The target is the Phage-Barnase-EndoU-ColicinE5/D-RelE like nuclease 3 domain-containing protein from Eubacteriales.

Target sequence: MNSHDNLFPVGIYNSLFNKILSITLPCGKIYQSGGLHKHISNRHPDCLKYLNSIPDIIDSPDYIGINPHEAKSIELVKKYDSNILVGIKLDLSKNYLYVASLYEISDAKVNRRLHGGRLKPFKKC

Starting nanobody (VHH) sequence, with both chains numbered sequentially as shown: DVQLVESGGGLVQAGGSLGLSCAASGTIREILFMGWYRQAPGKQREMVATSFFDGFEIYADSAKGRFTISRDNAKNTVYLQMNSLKPEDTAVYYCNYYTDESPNGTARYWGQGTQVTVSS

Backbone model:
Amino acid sequence: MNSHDNLFPVGIYNSLFNKILSITLPCGKIYQSGGLHKHISNRHPDCLKYLNSIPDIIDSPDYIGINPHEAKSIELVKKYDSNILVGIKLDLSKNYLYVASLYEISDAKVNRRLHGGRLKPFKKC
Amino acid sequence: DVQLVESGGGLVQAGGSLGLSCAASGTIREILFMGWYRQAPGKQREMVATSFFDGFEIYADSAKGRFTISRDNAKNTVYLQMNSLKPEDTAVYYCNYYTDESPNGTARYWGQGTQVTVSS
């Protein structure tokens, strides 16, 4: 079964992300697919419990950034017991934003990325 | 406009079972996922179980093997069957719906909570 047809919205891209990161992603709905559920089950099973937190991470991340190796993307990080990273990409052919990844990153990695400028603090007004 | 009403909470002996239900009143748009959270005194609210519209389910580690989420889509109702209850399960349990409110975005709704108390 092809999971890309099973899209559902999980948030709204905040125009402030573009301003803070000096990028130009479309400011609209961000989608998730059932394929992500399977992907996380296979790759990051300890993060399954955060699947229903994706809307909260999009709405009020603690840090935002750009993966320097991935064009047309954004990284959103929120601190729970662990730091949880949501990767969002633009589908160029269908022109919509989607959640591409969900995984844990360490405090040390967050601190290094803040120091190096890859991540920036974010506060929802 | 939309209200979530939990029922089924109460006092139960350790090792016992309890079933929770949560139904929506009012007009509900498209429900993307339904779930249960809990909050014990002095602790943060934590996810217990979530059922996504495509049937995928997730559970907190503390709930796996003991709790079962289910849903009745025709009634917009979510259930939580809790078995082998422990004193550590004592908390206020909240249901939560996440809905597609297109074109107006998405929304998250919370119930008022129902107390579950597990005595040793």
């Amino acid at each position: 079964m092809n999971s890309h047809d099973n899209l559902f919205p999980v948030g709204i891209y905040n125009s402030l992300f573009n301003k803070i990161l000096s990028i130009t992603l479309p400011c609209g709905k961000i989608y998730q697919s059932g394929g992500l559920h399977k992907h996380i089950s296979n790759r990051h099973p300890d993060c399954l419990k955060y699947l229903n937190s994706i809307p909260d991470i999009i709405d009020s991340p603690d840090y935002i950034g750009i993966n320097p190796h991935e064009a047309k993307s954004i990284e959103l990080v929120k601190k729970y017991d662990s730091n949880i990273l949501v990767g969002i990409k633009l589908d160029l052919s269908k022109n919509y934003l989607y959640v591409a990844s969900l995984y844990e990153i360490s405090d040390a990695k967050v601190n290094r990325r803040l120091h190096g400028g890859r991540l920036k603090p974010f506060k929802k007004c | 406009d939309v209200q979530l009403v939990e029922s089924g909470g109460g006092l139960v002996q350790a090792g016992g079972s309890l079933g929770l239900s949560c139904a929506a009143s009012g007009t509900i748009r498209e429900i993307l996922f339904m779930g249960w959270y809990r909050q014990a005194p002095g602790k943060q609210r934590e996810m217990v179980a979530t059922s996504f519209f495509d049937g995928f389910e997730i559970y907190a580690d503390s709930a796996k093997g003991r709790f079962t989420i289910s849903r009745d889509n025709a009634k917009n109702t979510v259930y939580l069957q809790m078995n082998s209850l422990k004193p550590e399960d004592t908390a206020v349990y909240y249901c939560n719906y996440y809905t597609d409110e297109s074109p107006n975005g998405t929304a998250r709704y919370w119930g008022q909570g129902t107390q579950v108390t597990v005595s040793s």

All structures and binding effects described here are computational predictions, not experimental measurements.

## Variant 1: positions 50 and 98

The binder edits are T50->L in CDR2 and Y98->W in CDR3. T50 hydrogen-bonds to target N52, while Y98 lies against target V10 and P55 and hydrogen-bonds to the V10 backbone.

Predicted affinity decreases sharply, and no reliable binding mode emerges. Extra bulk or lost hydrogen bonds could be responsible. The parent sequence, meaning the best design so far, remains the starting nanobody.

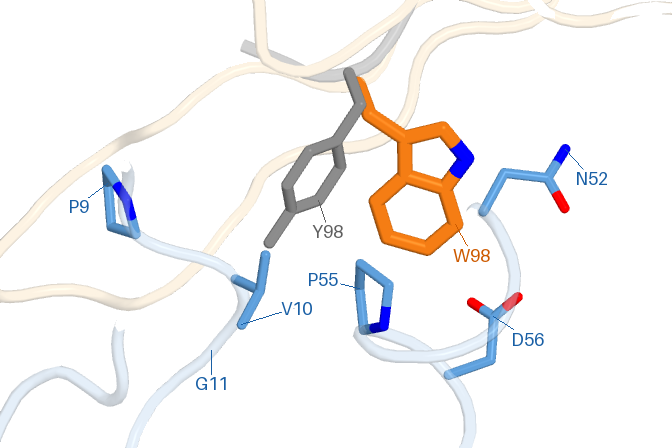
Y98->W is overlaid on the parent pose near target V10 and P55, with the old side chain gray, the new one orange and target residues blue. Only one of the repeated predictions is pictured each time, with dashes for its possible hydrogen bonds; some don't hold up in repeat predictions, and the text doesn't count them.

## Variant 2: positions 50 and 102

T50->D puts a charge at the contact with target N52, and S102->W replaces a serine that hydrogen-bonds to target K29.

The predicted effect is negative, so neither edit is kept. D50 preserves the bond to target N52, whereas W102 simply rests against target K29. Binder L32 and F33 lose contact with target P9 and P55, respectively, and this rearranged packing may contribute.

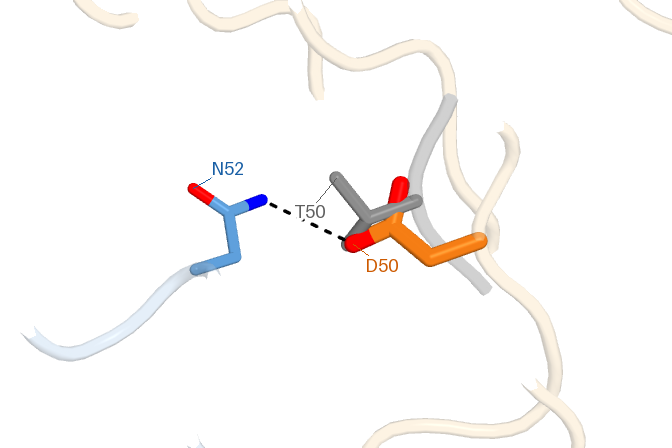
T50->D is shown beside target N52.

## Variant 3: positions 52 and 56

F52->N and F56->Y alter two CDR2 rings. Both touch target H37 and L51, with F52 also reaching target N52 and F56 reaching target L48.

A large decrease in predicted affinity rules out the pair. The complex cannot be modelled with confidence, but a small polar amide plausibly covers this surface less well than a phenyl ring.

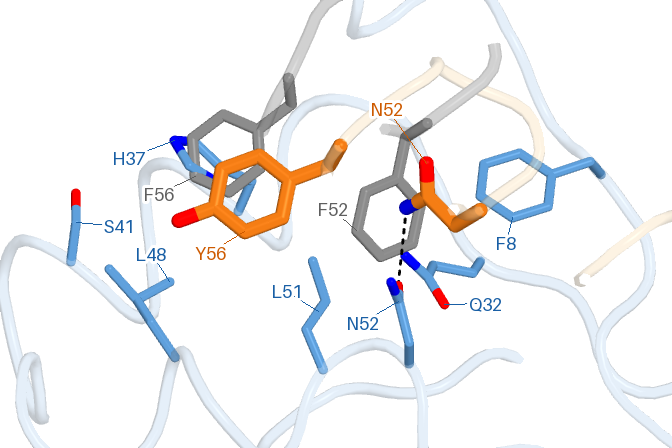
F52->N and F56->Y appear with target H37, L48, L51 and N52.

## Variant 4: positions 58 and 108

This variant combines I58->D with R108->N. I58 sits against target L48, K49, L51 and N52. R108 forms a salt bridge with target D56 and hydrogen-bonds to the backbone of target N52.

The predicted effect is strongly negative, and the parent sequence stands. No dependable pose is available, though placing a carboxylate against leucines and removing a salt bridge could each be costly.

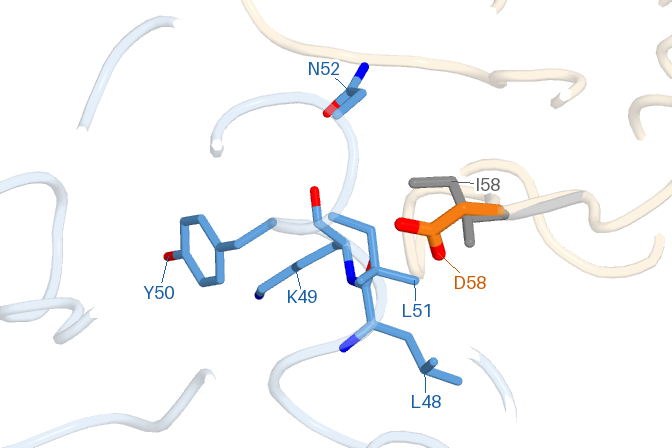
I58->D is overlaid on the parent pose near target L48, K49, L51 and N52.

## Variant 5: positions 52 and 98

F52->V shrinks the side chain facing target H37, L51 and N52. Y98->D replaces the ring over target V10 and P55 with an acid.

Predicted affinity decreases steeply, and both edits are dropped. The binder's placement is uncertain, perhaps because two separate patches lose aromatic cover at once.

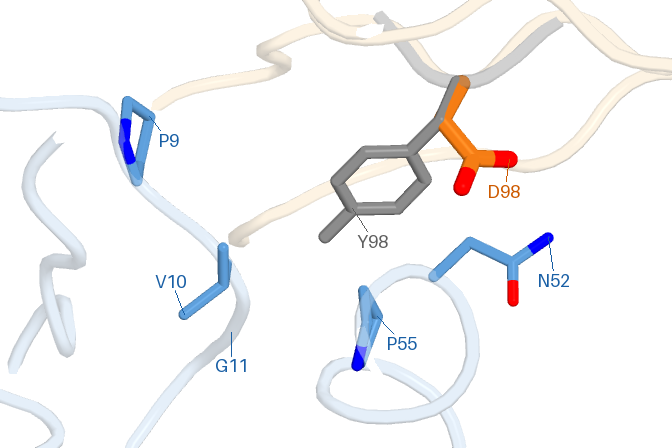
Y98->D is superimposed on the parent pose beside target V10 and P55.

## Variant 6: positions 56 and 58

F56->L and I58->N change neighbours that share target L48 and L51. F56 also meets target H37, and I58 meets target K49 and N52.

The variant is discarded after a large negative predicted effect. With no trustworthy pose, reduced nonpolar cover of the target leucines is only a tentative explanation.

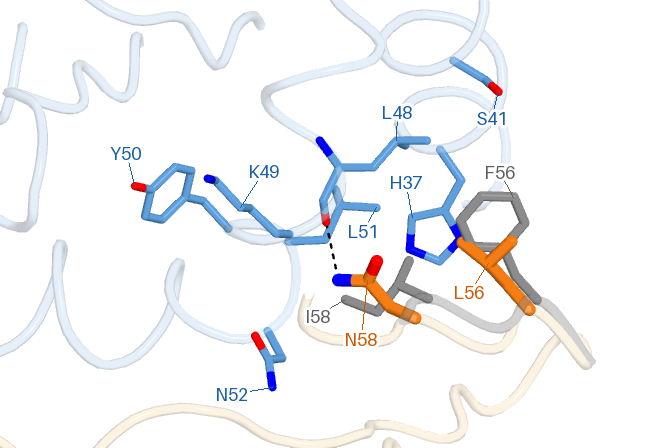
F56->L and I58->N are shown with target H37, L48 and L51.

## Variant 7: positions 100 and 108

D100->E and R108->K both conserve charge. D100 touches target P9, and R108 engages target D56 and the backbone of target N52.

Predicted affinity decreases, leaving the parent sequence in place. E100 adds a salt bridge to target K29, whose hydrogen bond moves from binder S102 to the backbone of binder P103. K108 still pairs with target D56 but loses the backbone bond. Arginine's branched, multi-donor tip may therefore supply more than charge.

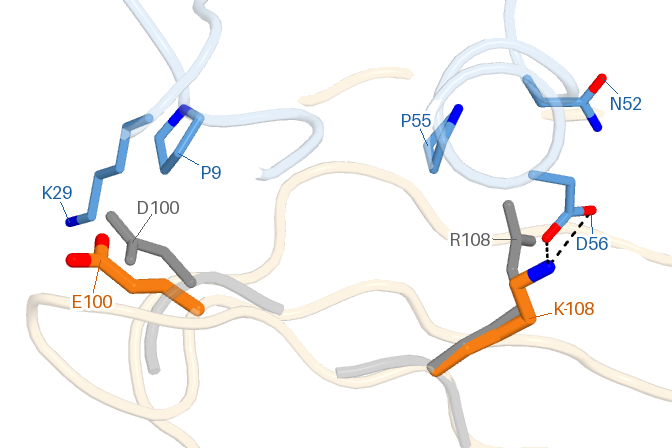
D100->E and R108->K appear with target P9, K29, N52 and D56.

## Variant 8: positions 54 and 108

D54->G removes a side chain that only grazes target G34 and H37. R108->D reverses the charge paired with target D56.

The predicted effect is strongly negative, and the pair is set aside. No convincing complex is found. Repulsion between binder D108 and target D56 is a plausible cause, although glycine could also loosen CDR2.

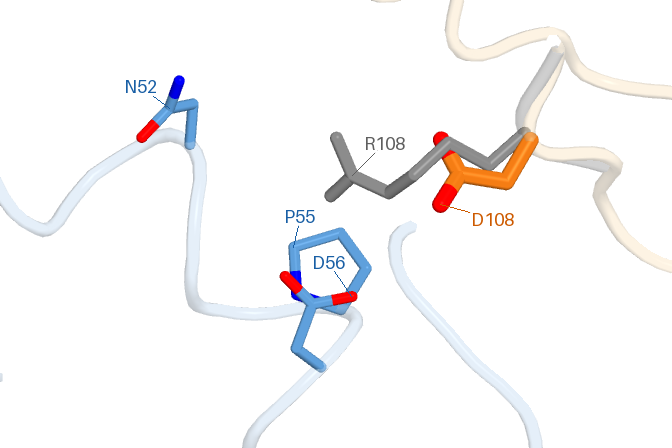
R108->D is overlaid on the parent pose near target N52, P55 and D56.

## Variant 9: positions 56 and 106

F56->Y adds a hydroxyl to the ring against target H37, L48 and L51. T106->L replaces a small polar residue touching target P9.

Predicted affinity increases, and this becomes the parent sequence. L106 spreads along target P9, V10 and G11, Y56 retains target H37 and L51, and binder F33 gains target F8. Broader nonpolar cover of the target strand is a likely reason. Tyrosine is tolerated here, which points to F52->N as the main liability in variant 3.

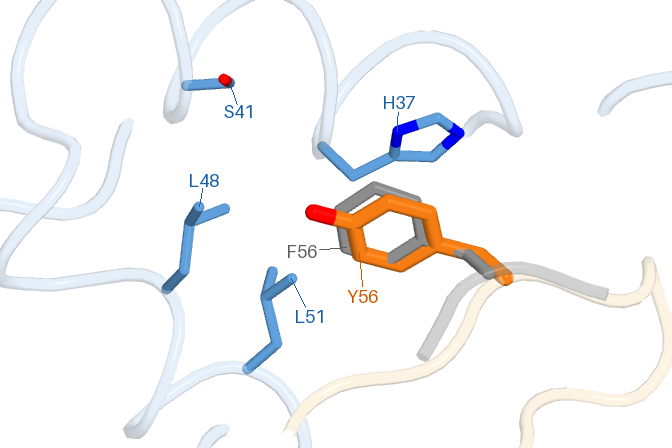
F56->Y is shown among target H37, S41, L48 and L51.

## Variant 10: positions 33 and 98

F33->I changes a CDR1 residue touching target F8, N52 and P55. Y98->F removes the hydroxyl from the ring on target V10 and P55.

The predicted effect is positive, and both edits are carried forward. I33 keeps target F8 and N52, and F98 keeps the ring's packing. Target N52 trades hydrogen bonds with binder Y37 and T50 for bonds with binder N96 and R108. The smaller side chains may let it settle more favorably, but their contributions cannot be separated.

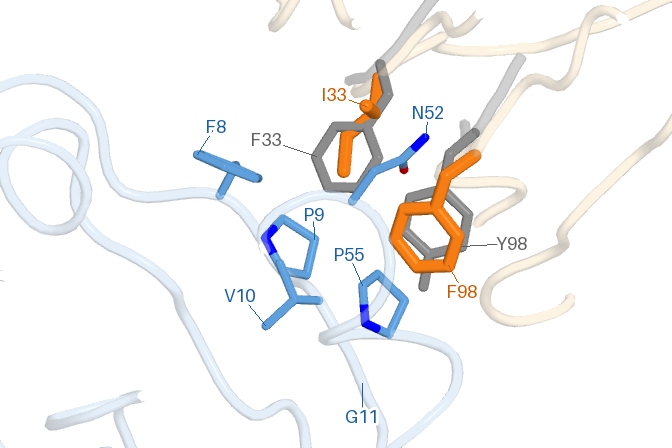
F33->I and Y98->F appear with target F8, V10, N52 and P55.

## Variant 11: positions 58 and 98

I58->K puts a charge where isoleucine now touches target L51. F98->M substitutes a flexible chain for the ring on target V10 and P55.

Predicted affinity decreases greatly, so the parent sequence is retained. The pose is unresolved. Lysine may be poorly suited to a leucine patch beside target K49, and methionine lacks the ring's flat face.

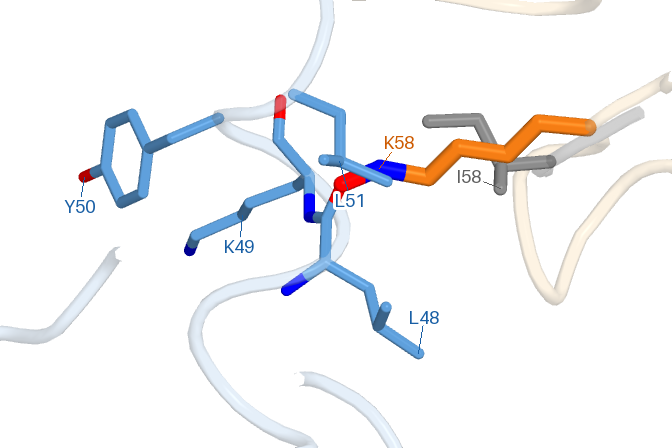
I58->K is shown near target L48, K49 and L51.

## Variant 12: positions 102 and 106

The edits are S102->E and L106->M. S102 hydrogen-bonds to target K29, while L106 lies along target P9, V10 and G11.

The predicted effect is negative, and neither is adopted. E102 forms a salt bridge with target K29, which M106 also reaches. Binder I33 gains target P55 as binder F53 loses target F8. These contacts do not clearly explain the decrease.

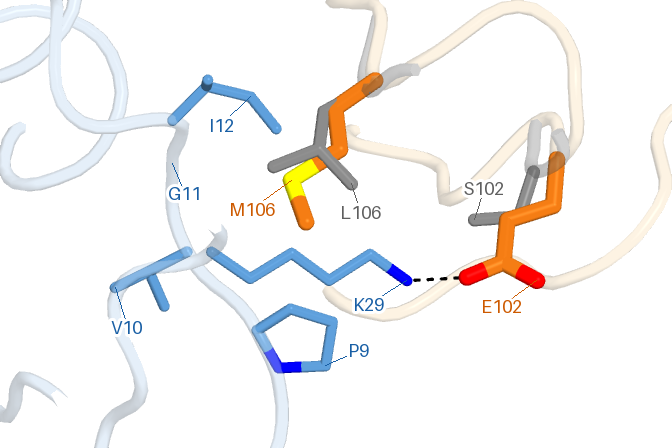
S102->E and L106->M appear with target P9, V10, G11 and K29.

## Variant 13: positions 56 and 102

Y56->F restores the original ring against target H37, and S102->G removes the side chain bonded to target K29.

Predicted affinity is essentially unchanged, and the parent sequence stays. F56 keeps target H37, while G102 only brushes target K29. Unless the edits offset each other, neither hydroxyl matters much, consistent with a larger role for L106 in variant 9.

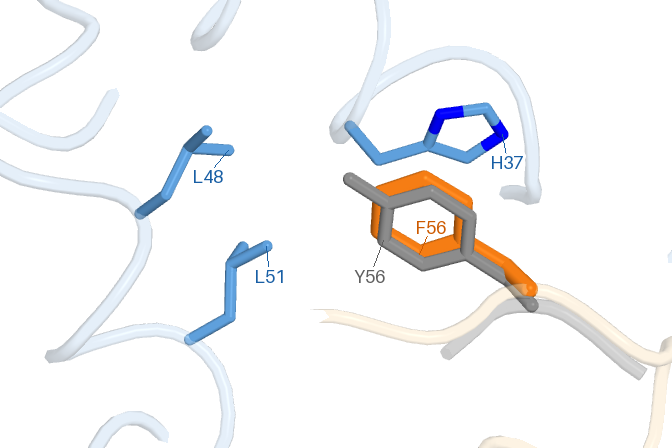
Y56->F is shown with target H37, L48 and L51.

## Variant 14: positions 54 and 58

D54->S changes a residue in marginal contact with target N6 and G34. I58->K replaces the isoleucine against target L51.

A large negative predicted effect excludes the variant, which has no reliable pose. Every charged or polar replacement at binder position 58 has accompanied a steep decrease. That suggests a nonpolar preference, although each came with a second edit.

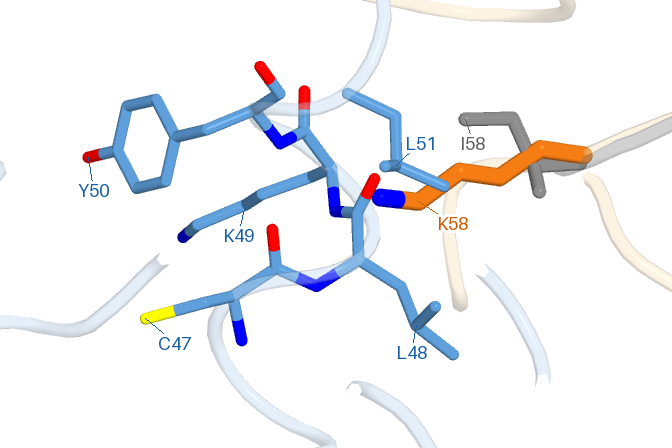
I58->K appears beside target L48, K49, Y50 and L51.

## Variant 15: positions 52 and 102

F52->Q replaces the ring now touching target F8 and L51. S102->D puts an acid at the hydrogen bond to target K29.

Predicted affinity decreases sharply, and the edits are dropped. Q52 keeps target F8 and hydrogen-bonds to target Q32, but leaves target L51. D102 forms a salt bridge with target K29, while binder N96 loses its bond to target N52. The new polar contacts apparently cannot make up for the disturbed interface.

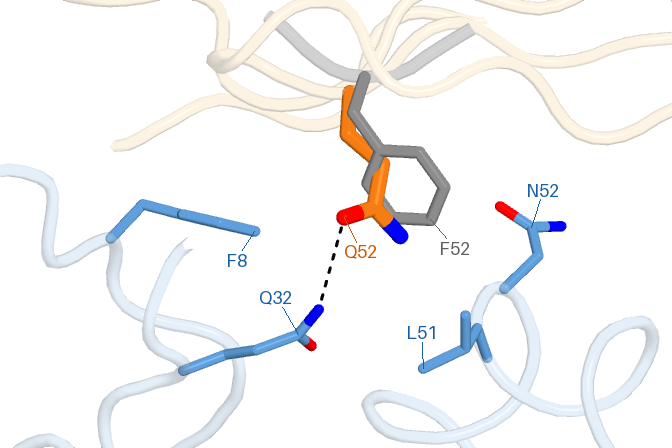
F52->Q is shown with target F8, Q32, L51 and N52.

## Variant 16: positions 53 and 58

F53->V and I58->V shrink two nonpolar CDR2 residues. F53 contacts target N6 and F8, and I58 contacts target L51.

Predicted affinity increases, and both edits join the parent sequence. V53 retains target F8, V58 rests on target L48, and binder I33 loses target F8. The contacts offer no clear reason for the gain, though compact side chains may fit more easily while staying hydrophobic.

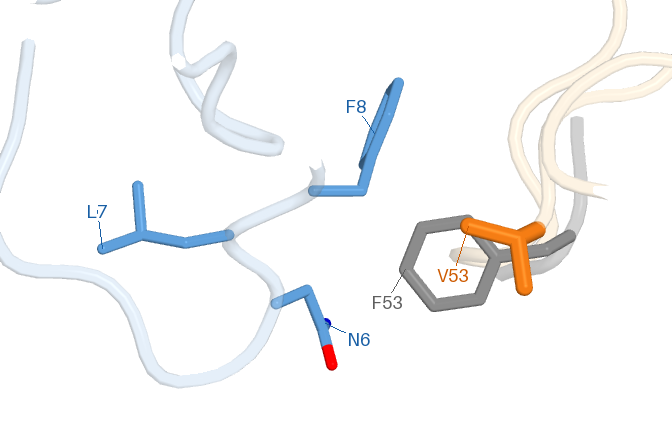
F53->V appears beside target N6, L7 and F8.

## Variant 17: positions 106 and 108

L106->I moves the branch point of a side chain now touching target P9, G11 and I12. R108->D replaces the arginine bonded to target N52 and D56.

The predicted effect is strongly negative, so the parent sequence holds. No credible pose results. As in variant 8, an acid facing target D56 is the likelier cause, leaving the effect of isoleucine unknown.

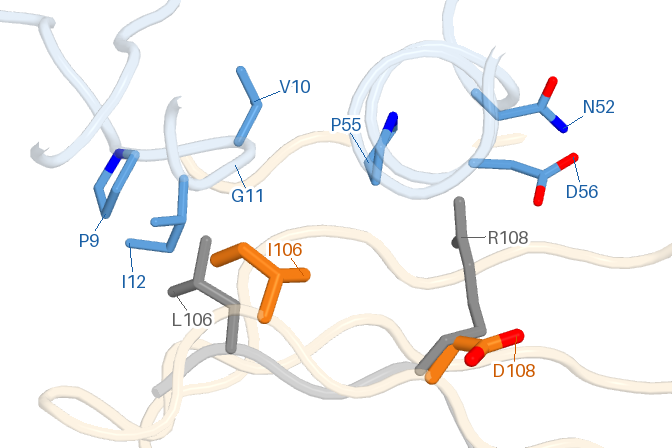
L106->I and R108->D are shown with target P9, G11, I12, N52 and D56.

## Variant 18: positions 35 and 100

G35->R adds a long side chain where glycine scarcely reaches target N52. D100->I replaces an acid that touches target P9 and now pairs with target K29.

Predicted affinity decreases greatly, and neither edit is kept. R35 bonds to target D56 and the backbone of target N52, while I100 meets target P9, I12 and K29. The binder shifts, however, and its L32, I33 and M47 lose contacts. The arginine may need more room than the parent pose offers.

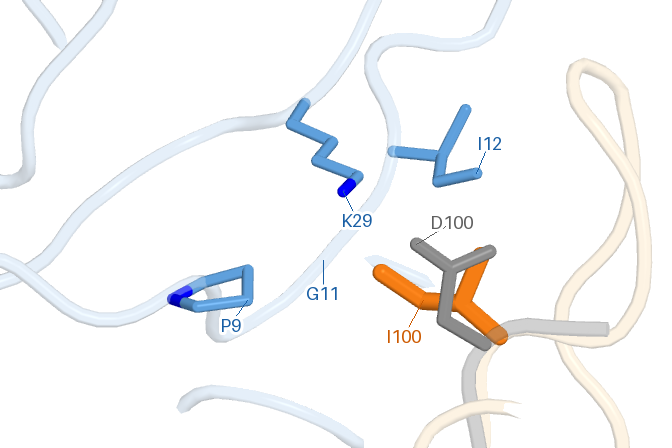
D100->I is shown near target P9, I12 and K29, with the parent binder overlaid on the new pose.

## The resulting design

The best design is variant 16, which carries F33->I, F53->V, F56->Y, I58->V, Y98->F and T106->L. Its predicted affinity is far higher than the starting nanobody's, and its interface is modelled with confidence.

Final sequence: DVQLVESGGGLVQAGGSLGLSCAASGTIREILIMGWYRQAPGKQREMVATSFVDGYEVYADSAKGRFTISRDNAKNTVYLQMNSLKPEDTAVYYCNYFTDESPNGLARYWGQGTQVTVSS

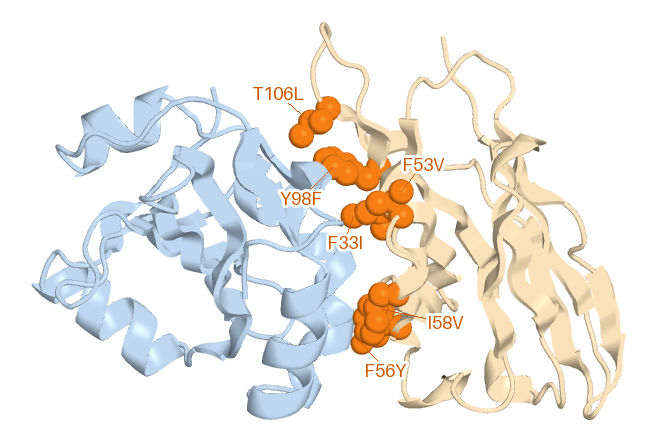
The final complex shows the target in pale blue and the binder in pale orange, with side chains that differ from the start as orange spheres.

The predictions favor nonpolar cover of two target surfaces, the strand from F8 to I12 and the helical face around L48, L51 and P55. On the binder, that means phenylalanine at 52 and 98, leucine at 32 and 106, either tyrosine or phenylalanine at 56, and compact aliphatic residues at 33, 53 and 58. The favored polar anchor is binder R108, which engages target D56 and joins binder N96 in holding target N52.

Because all edits came in pairs, these preferences are inferences. The predictions argue against polar or charged residues at binder positions 52 and 58, losing the ring at 52 or 98, replacing R108, and probably adding bulk at 35. Variants that add a salt bridge to target K29 bring no predicted gain, so preserving the nonpolar fit and the arginine anchor appears to matter more.